# Fitting a nanobody to Coenzyme PQQ synthesis D

The surface this nanobody covers on Coenzyme PQQ synthesis D, from Intrasporangium, combines a hydrophobic patch between helices with the edge of a strand and several acidic side chains. All structures and binding effects described here are computed, not measured in a laboratory.

Target sequence: MSEVVVRAVEAVDELVVDGEGVVLLGDASGGRVVRLSPLGLAVRSLTRDGMPLGALGAHLAAEFGVPEDGDLEGAVRAVVDDLAAQGLVEVEPEGGGA

Starting nanobody: QVQLVESGGGLVQAGGSLRLSCAASGRTSSLKLMGWFRQAPGKERESVAAIDLILGSTHYADSVKGRFTISRDNSKNTVYLQMNSLKPEDTAVYYCAAARSLLWIEEDDYDYWGQGTQVTVSS

Here is the predicted structure of the unmutated complex.
């Protein structure tokens, strides 16, 4: 089963303030400024050059701990899906679905 | 469709502690983020602390770091704010807020708000 790769969407600019990321996502229609929680910032930082979901999960667990229900994979997928829906990361199939 | 109910406010002496609770009910499965704001008399409302409901990552205002701790229960329907080493400047109405996204854009982007609970710290 191929493991998906998560990759941060390139930003026009990105700034860290008080452990939060402030990201400018731009297009000609006026750009969008978003403020990331520490979790969102960490995901974007870790996935700048692409990262398999499992490796991403290991890094997030090391920084933030595991979910109380023990479902790290589900939690990481939920985070990634939220960020992807908002245009902050992309999910790429690895090897199998390219 | 989400209701937030704060509890645990009150009067406490400087150096003391209080624990605030915020219980969420209704369509809580959509919530991604919960946090606490506060508003002192004559001041603008400010962020205090926030926690994501997925992995439990936290953020704190500089003025409360090391003194306040935000946490959640296993259901992720209740968050807590443990306030230690309280100072008179912590006196404020504390509001629970919740959002349906992990984007912490601005106070106005929180979708749901509680009614607030008063915390008063006497010297």
């Amino acid at each position: 089963m191929s493991e998906v790769v998560v990759r941060a969407v390139e930003a026009v600019d990105e700034l860290v303030v008080d452990g939060e990321g402030v990201v400018l996502l731009g297009d000609a229609s006026g750009g969008r400024v978003v403020r990331l929680s520490p979790l969102g910032l960490a995901v974007r930082s870790l996935t700048r050059d692409g990262m398999p979901l499992g490796a991403l999960g290991a890094h997030l667990a090391a920084e933030f701990g595991v979910p109380e229900d023990g479902d790290l994979e589900g939690a990481v997928r939920a985070v990634v899906d939220d960020l992807a829906a908002q245009g902050l990361v992309e999910v790429e199939p690895e090897g199998g679905g390219a | 469709q989400v209701q937030l109910v704060e509890s645990g406010g009150g009067l406490v002496q400087a150096g003391g502690s209080l624990r605030l609770s915020c219980a969420a009910s209704g369509r809580t499965s959509s919530l991604k983020l919960m946090g606490w704001f506060r508003q002192a008399p004559g001041k603008e409302r400010e962020s205090v602390a926030a926690i994501d409901l997925i992995l439990g990552s936290t953020h704190y205002a500089d003025s409360v770091k090391g003194r306040f701790t935000i946490s959640r229960d296993n259901s992720k329907n209740t968050v807590y704010l443990q306030m230690n080493s309280l100072k008179p400047e912590d006196t404020a109405v504390y509001y629970c807020a919740a959002a349906r996204s992990l984007l912490w854009i601005e106070e106005d982007d929180y979708d749901y708000w509680g009614q607030g609970t008063q915390v008063t710290v006497s010297s």

Numbering runs sequentially along each chain, without an antibody scheme.

Initially, CDR2 lies against target L39, L60, F64 and V79, while CDR3 reaches from the strand at target V34 and R35 to the helix bearing D82 and Q86. Binder K32 forms a salt bridge with target D82. Each design modifies the baseline, meaning the best nanobody so far.

## CDR3 between strand and helix

Let's talk about R100K. It leaves predicted binding about the same. Arginine and lysine both merely graze target D82, so this CDR3 position has little contact to change. The baseline keeps R100.

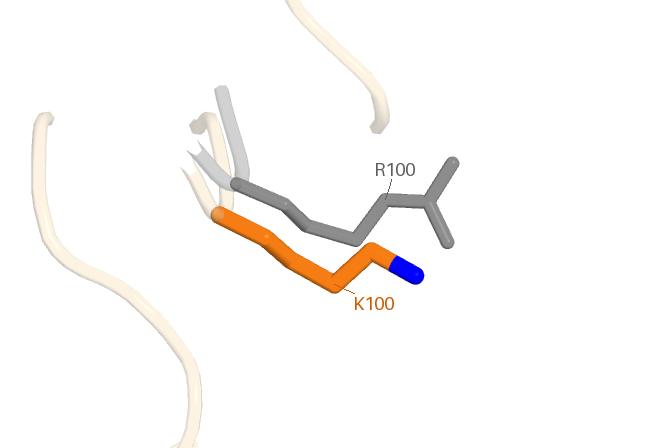
R100K is shown with the old side chain gray and the new one orange; target residues, blue in close-ups, are too distant to appear here. Each close-up shows one of several predicted models, with close polar atoms joined by dashes; some don't hold up in repeat predictions, and the text doesn't count them.

The L103A+W104Y+E106G variant is predicted to bind more avidly than the baseline. Alanine gives up leucine's packing against target V34 and Q86. Tyrosine keeps tryptophan's packing and backbone hydrogen bond with target R35, but not its packing against E20 and S37. Binder position 106 has no lasting contact either way. Meanwhile, target D82 trades its salt bridge with binder K32 for a hydrogen bond with binder S101. No single substitution can take the credit, and all three carry forward.

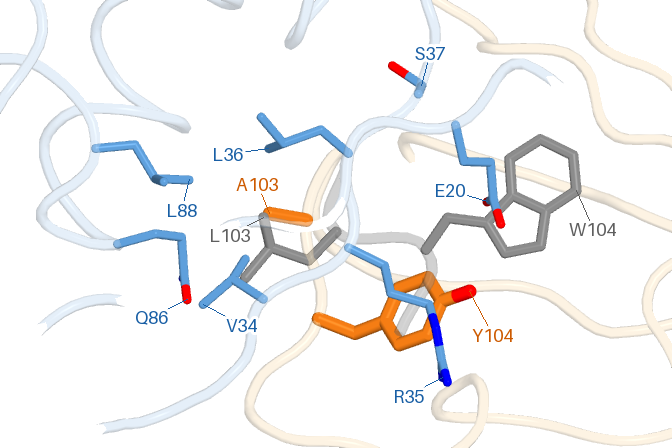
L103A and W104Y appear with target E20, V34, R35, S37 and Q86.

## CDR2 around target L39, and the adjoining CDR3

The predicted affinity conferred by I54V+S57N+A103T falls far below the baseline's. Beforehand, binder I54 rests on target A75 and V79, binder S57 meets target F64 and hydrogen-bonds to the L39 backbone, and binder A103 makes only glancing contacts. The variant cannot be placed reliably on the target, so the cause is unclear.

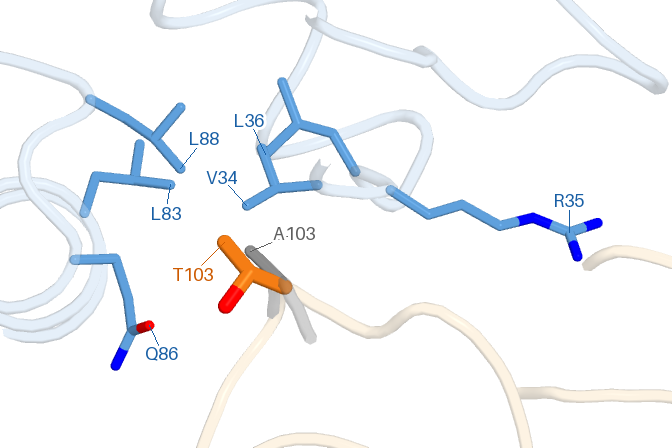
A103T is shown among target V34, R35, L36, L83, Q86 and L88.

Consider D52N, in CDR2. It greatly hurts predicted binding. Aspartate lies against target L39, whereas asparagine leaves no dependable model of the complex. The two are similar in size, which suggests that charge or hydrogen-bonding pattern matters, though the L39 contact doesn't explain why.

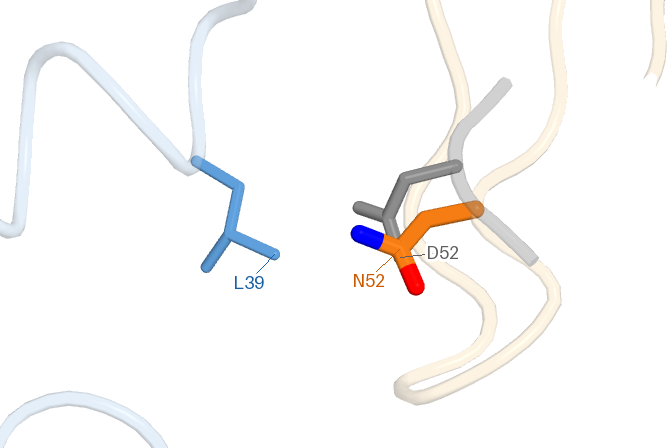
D52N appears beside target L39.

The S57L+T58V+S101G variant is expected to bind far less avidly than the baseline. Each substitution removes a hydroxyl. Binder S57 and S101 hydrogen-bond to the target's L39 backbone and D82 respectively, while binder T58 only brushes target P38. Losing those bonds is a plausible cause, but the variant's position is too uncertain to tell.

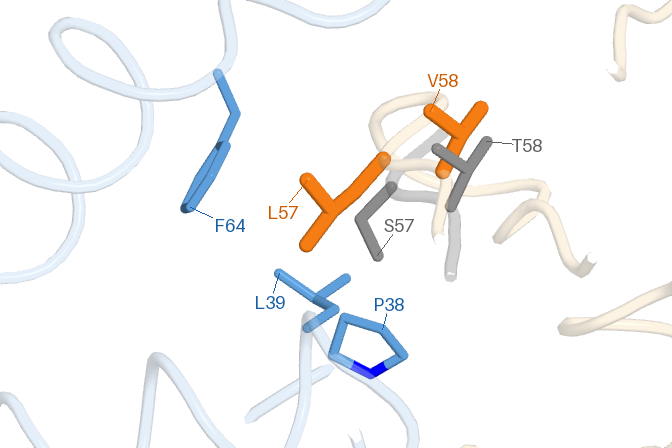
S57L and T58V are drawn with target P38, L39 and F64.

The computed affinity conferred by G106A exceeds the baseline's. Neither residue holds a steady contact with the target, so contacts don't explain the gain. Alanine may restrain CDR3, since it allows fewer backbone conformations than glycine. A106 joins the baseline.

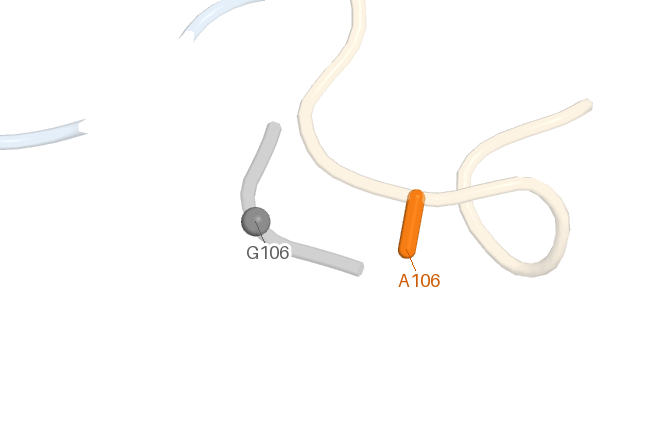
G106A is shown with the old binder laid onto the new pose and no target residue near enough to draw.

## The strand edge and its neighbours

Let's look at L55Y+L102F+Y104R. It hurts predicted binding. In CDR2, tyrosine adds target L60, P67 and A75 to leucine's contacts with L39 and F64. In CDR3, phenylalanine stays on target V79 but leaves L39. Arginine loses tyrosine's hydrogen bonds to target E20 and R35, bonds to Q86 instead, and approaches the target's positive R32. Repulsion may contribute, but the whole binder shifts, making the effects hard to separate.

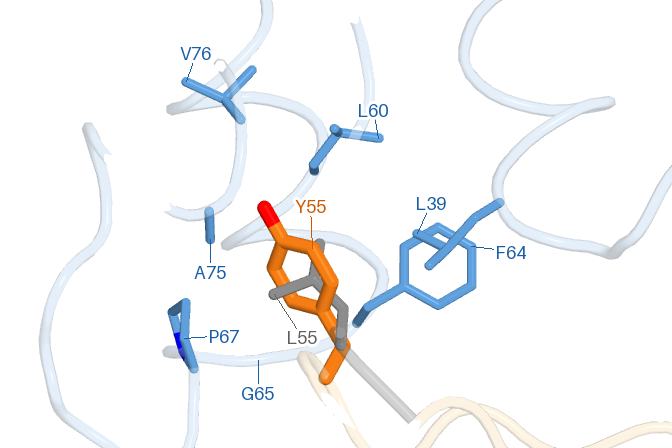
L55Y is shown with target L39, L60, F64, P67 and A75.

The I105F variant is predicted to bind about as well as the baseline. Isoleucine skims target V33 and R35, while phenylalanine lies across R32, V33 and V34. This extra CDR3 contact brings no evident benefit, so I105 stays.

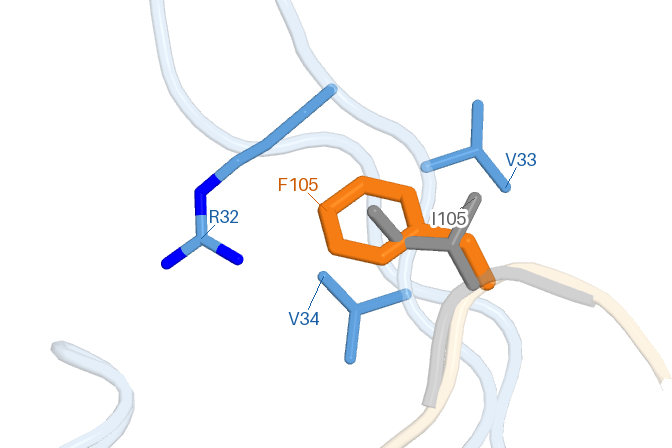
I105F appears alongside target R32, V33 and V34.

## Polar contacts across the interface

The modelled affinity conferred by S101D trails the baseline's by a wide margin. Serine's hydrogen bond to target D82 gives way to two neighbouring negative charges, which probably repel. Binder K32 regains its salt bridge with D82, apparently without compensating, and binder Y104 loses its bond to target E20.

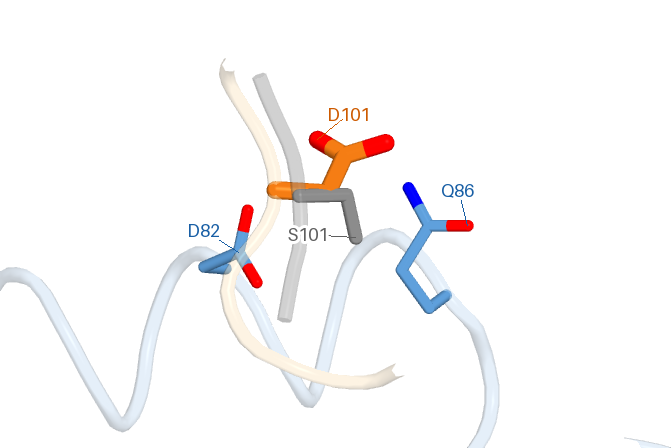
S101D is drawn with target D82 and Q86.

Now take Y104D. It sharply weakens predicted binding. The backbone hydrogen bond to target R35 survives, but the ring's packing against R35 and the hydrogen bond to target E20 disappear. A short, acidic side chain seems a poor substitute for an aromatic one here.

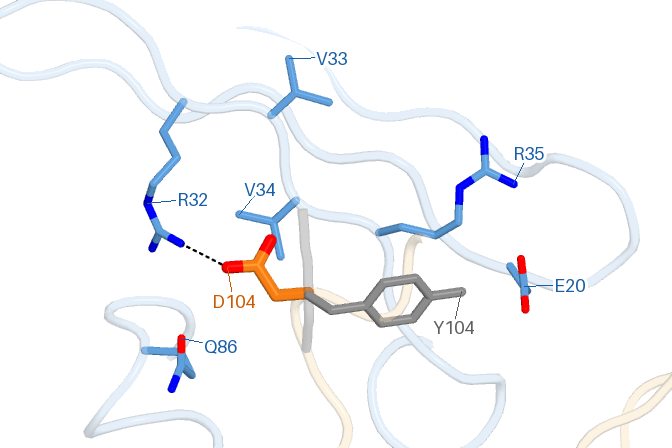
Y104D is shown with target E20, R32, V33, V34, R35 and Q86.

The S57G variant is expected to bind much less avidly than the baseline. Serine nestles against target P38 and F64 and hydrogen-bonds to the L39 backbone. Glycine retains only a faint touch on F64, and binder H59 loses contact with target G19. Even this small side chain appears to do substantial work.

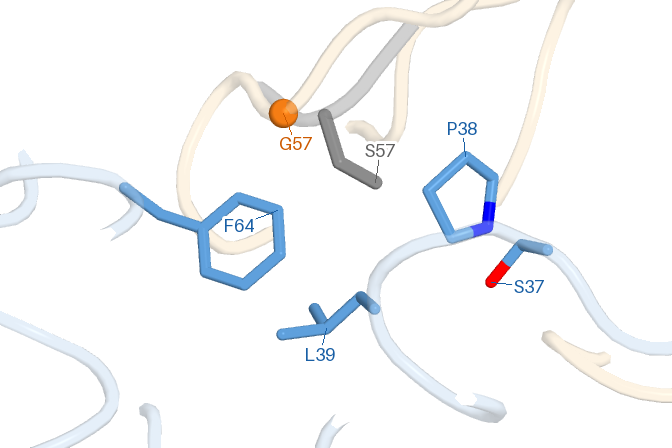
S57G appears with target S37, P38, L39 and F64.

The predicted affinity conferred by Y104F trails the baseline's. Phenylalanine preserves the packing and backbone bond with target R35 but lacks the hydroxyl that bonds to target E20. The loss is milder than with aspartate, suggesting that ring and hydroxyl both contribute in this baseline.

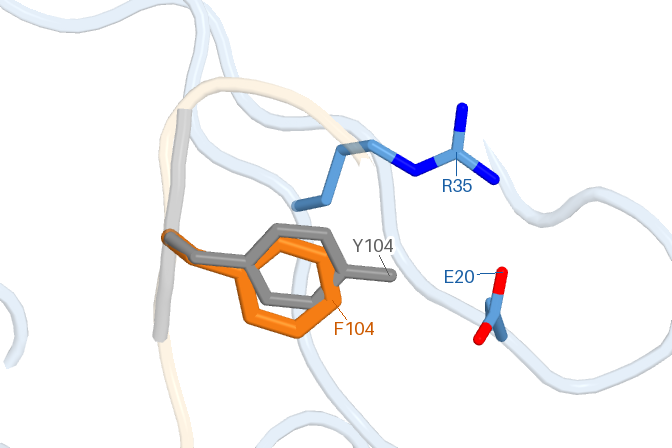
Y104F is drawn with target E20 and R35.

## The helical face and its rim

Let's turn to L102I. It makes little difference to predicted binding. Isoleucine keeps leucine's packing against target L39 and V79 and adds L83, while its backbone still bonds to target S37 and D82. Either aliphatic shape seems acceptable, and the baseline retains L102.

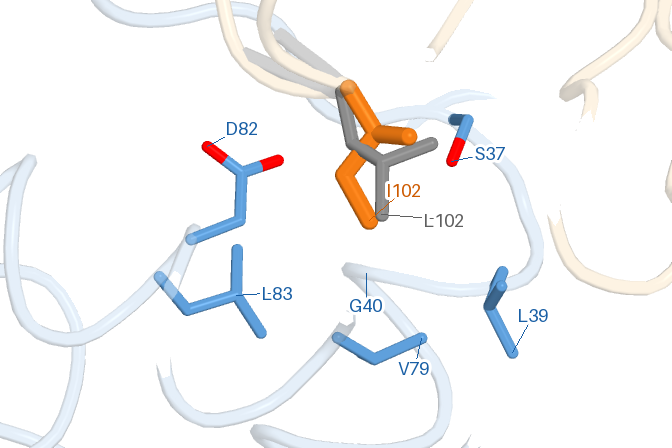
L102I is shown among target S37, L39, V79, D82 and L83.

The S101E variant is expected to bind far less avidly than the baseline. Glutamate rests against target Q86 instead of hydrogen-bonding to D82, and binder L102 leaves target L39. Binder K32 again recovers its salt bridge. Both acids fare badly here, probably because target D82 favors a hydrogen-bond donor as its neighbour.

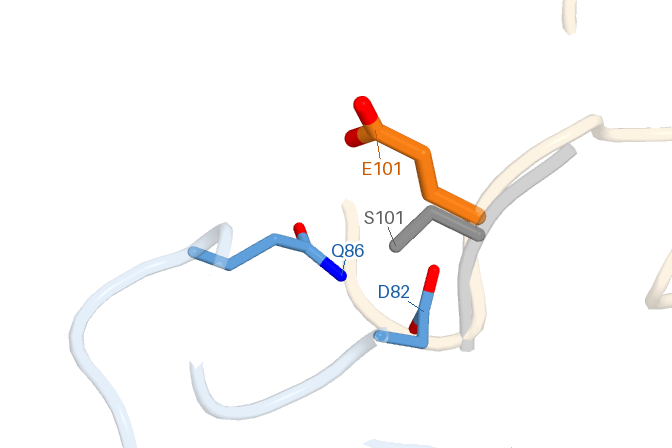
S101E appears with target D82 and Q86.

The computed affinity conferred by L55R+L102S+I105V is far below the baseline's. The two leucines normally cover target L39, F64 and V79 between them, while binder I105 scarcely reaches the strand. No trustworthy arrangement emerges for the variant. Charged and polar replacements would suit that greasy surface poorly, but none is tested alone.

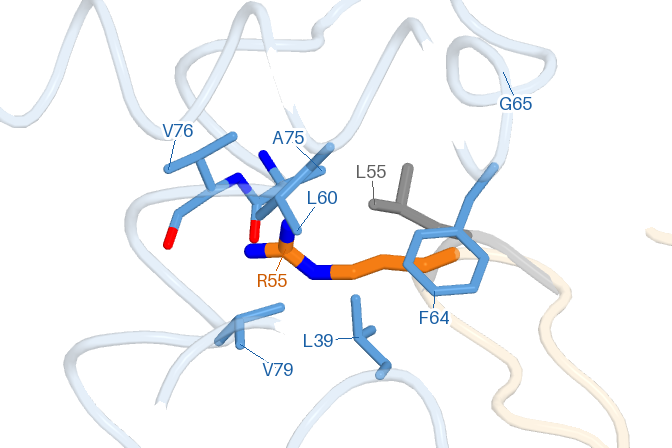
L55R is shown with the variant laid onto the earlier design's pose, near target L39, L60, F64 and V79.

Consider K32R+S101F+L102P, spanning CDR1 and CDR3. It severely hurts predicted binding. All three original residues contact target D82, and the variant has no reliable placement. Phenylalanine lacks serine's hydroxyl and proline lacks a backbone NH, so disrupted hydrogen bonding is one possible explanation.

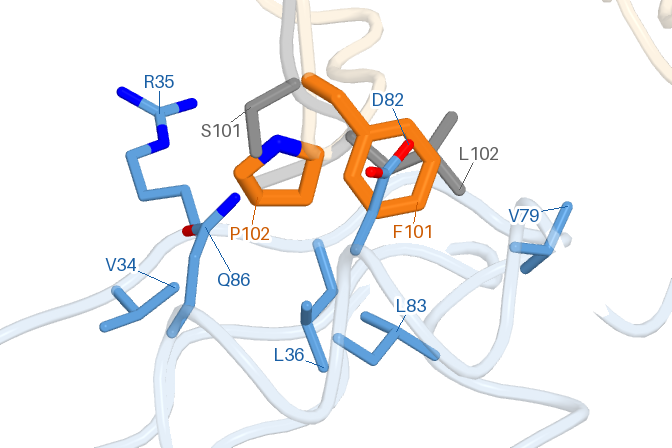
L102P and S101F are drawn with target V34, R35, L36, V79, D82 and Q86.

The L55F variant is predicted to bind more avidly than the baseline. Leucine contacts target L39 and F64; phenylalanine keeps both and also reaches L60, P67, L72, A75, V76 and V79. The ring appears to fill the hydrophobic patch more completely. CDR3 adjusts too: the backbone pairing with target S37 passes from binder L102 to A103, and binder Y104 loses its bond to target E20. F55 carries forward.

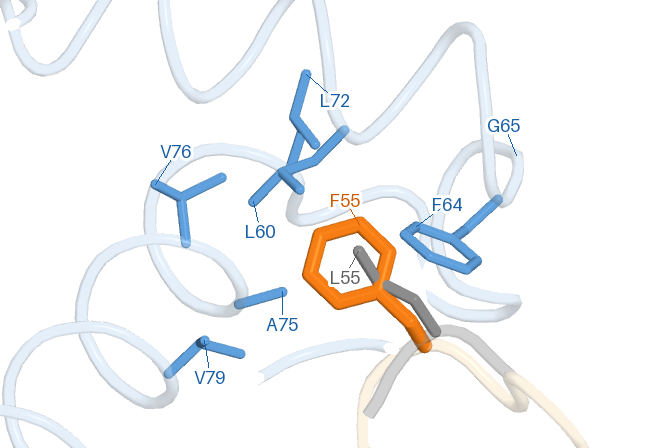
L55F is shown among target L60, F64, L72, A75, V76 and V79.

The predicted affinity conferred by S57N falls far short of the baseline's. Both side chains lie against target F64, so the local contact doesn't explain it. Elsewhere, binder H59 gains contacts with target D18 and G19, but binder K32 and L102 stop packing against target D82, and binder A103 loses its backbone pairing with target S37. The larger side chain may nudge the binder out of position. S57 stays.

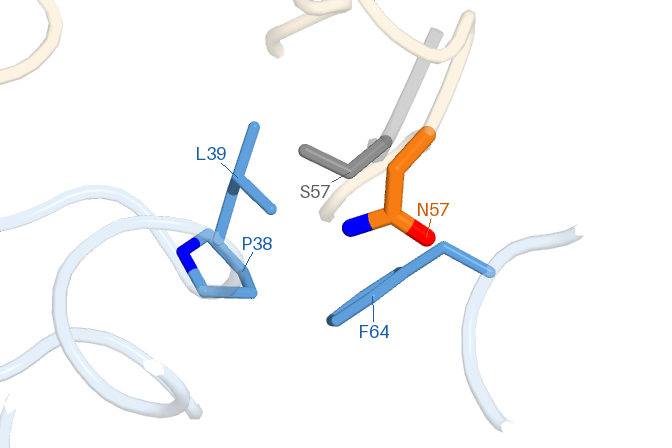
S57N appears with target P38, L39 and F64.

## The whole interface

The best design is L55F+L103A+W104Y+E106A, which is predicted to bind far better than the starting nanobody and has a confidently modelled interface.

Final sequence: QVQLVESGGGLVQAGGSLRLSCAASGRTSSLKLMGWFRQAPGKERESVAAIDLIFGSTHYADSVKGRFTISRDNSKNTVYLQMNSLKPEDTAVYYCAAARSLAYIAEDDYDYWGQGTQVTVSS

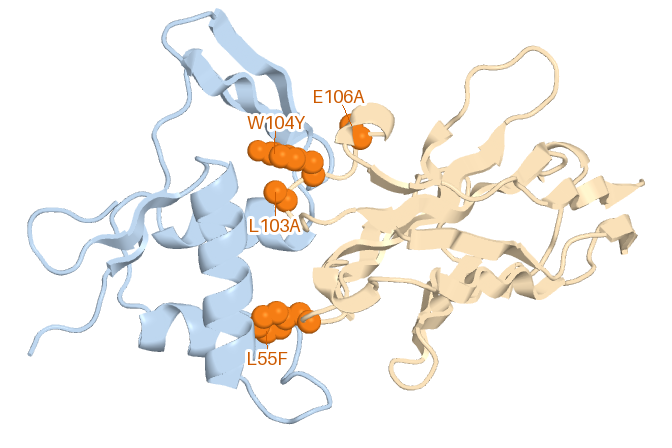
The final complex shows the target in pale blue and the binder in pale orange, with side chains that differ from the start as orange spheres.

On the target's helical face, the predictions favor hydrophobic coverage: phenylalanine at binder position 55, beside I54, and leucine or isoleucine at 102. Around that core they favor binder D52, a small serine at 57 against target F64, and a serine at 101 to hydrogen-bond with target D82.

Along the strand, they favor tyrosine at binder position 104 and alanine over glycine at 106. Binder A103 fits, though its own contribution is never isolated. The partners here can change: in the final model, binder Y104 lies against target V34, L36, Q86 and L88, while binder I105 supplies the backbone bond to target R35. Tyrosine's earlier bond to target E20 therefore looks dispensable.

The predictions argue against acids at binder positions 101 and 104, asparagine at 52, and either glycine or asparagine at 57. They reward added nonpolar bulk at 55, between the target's helices, but not at 105 along its strand.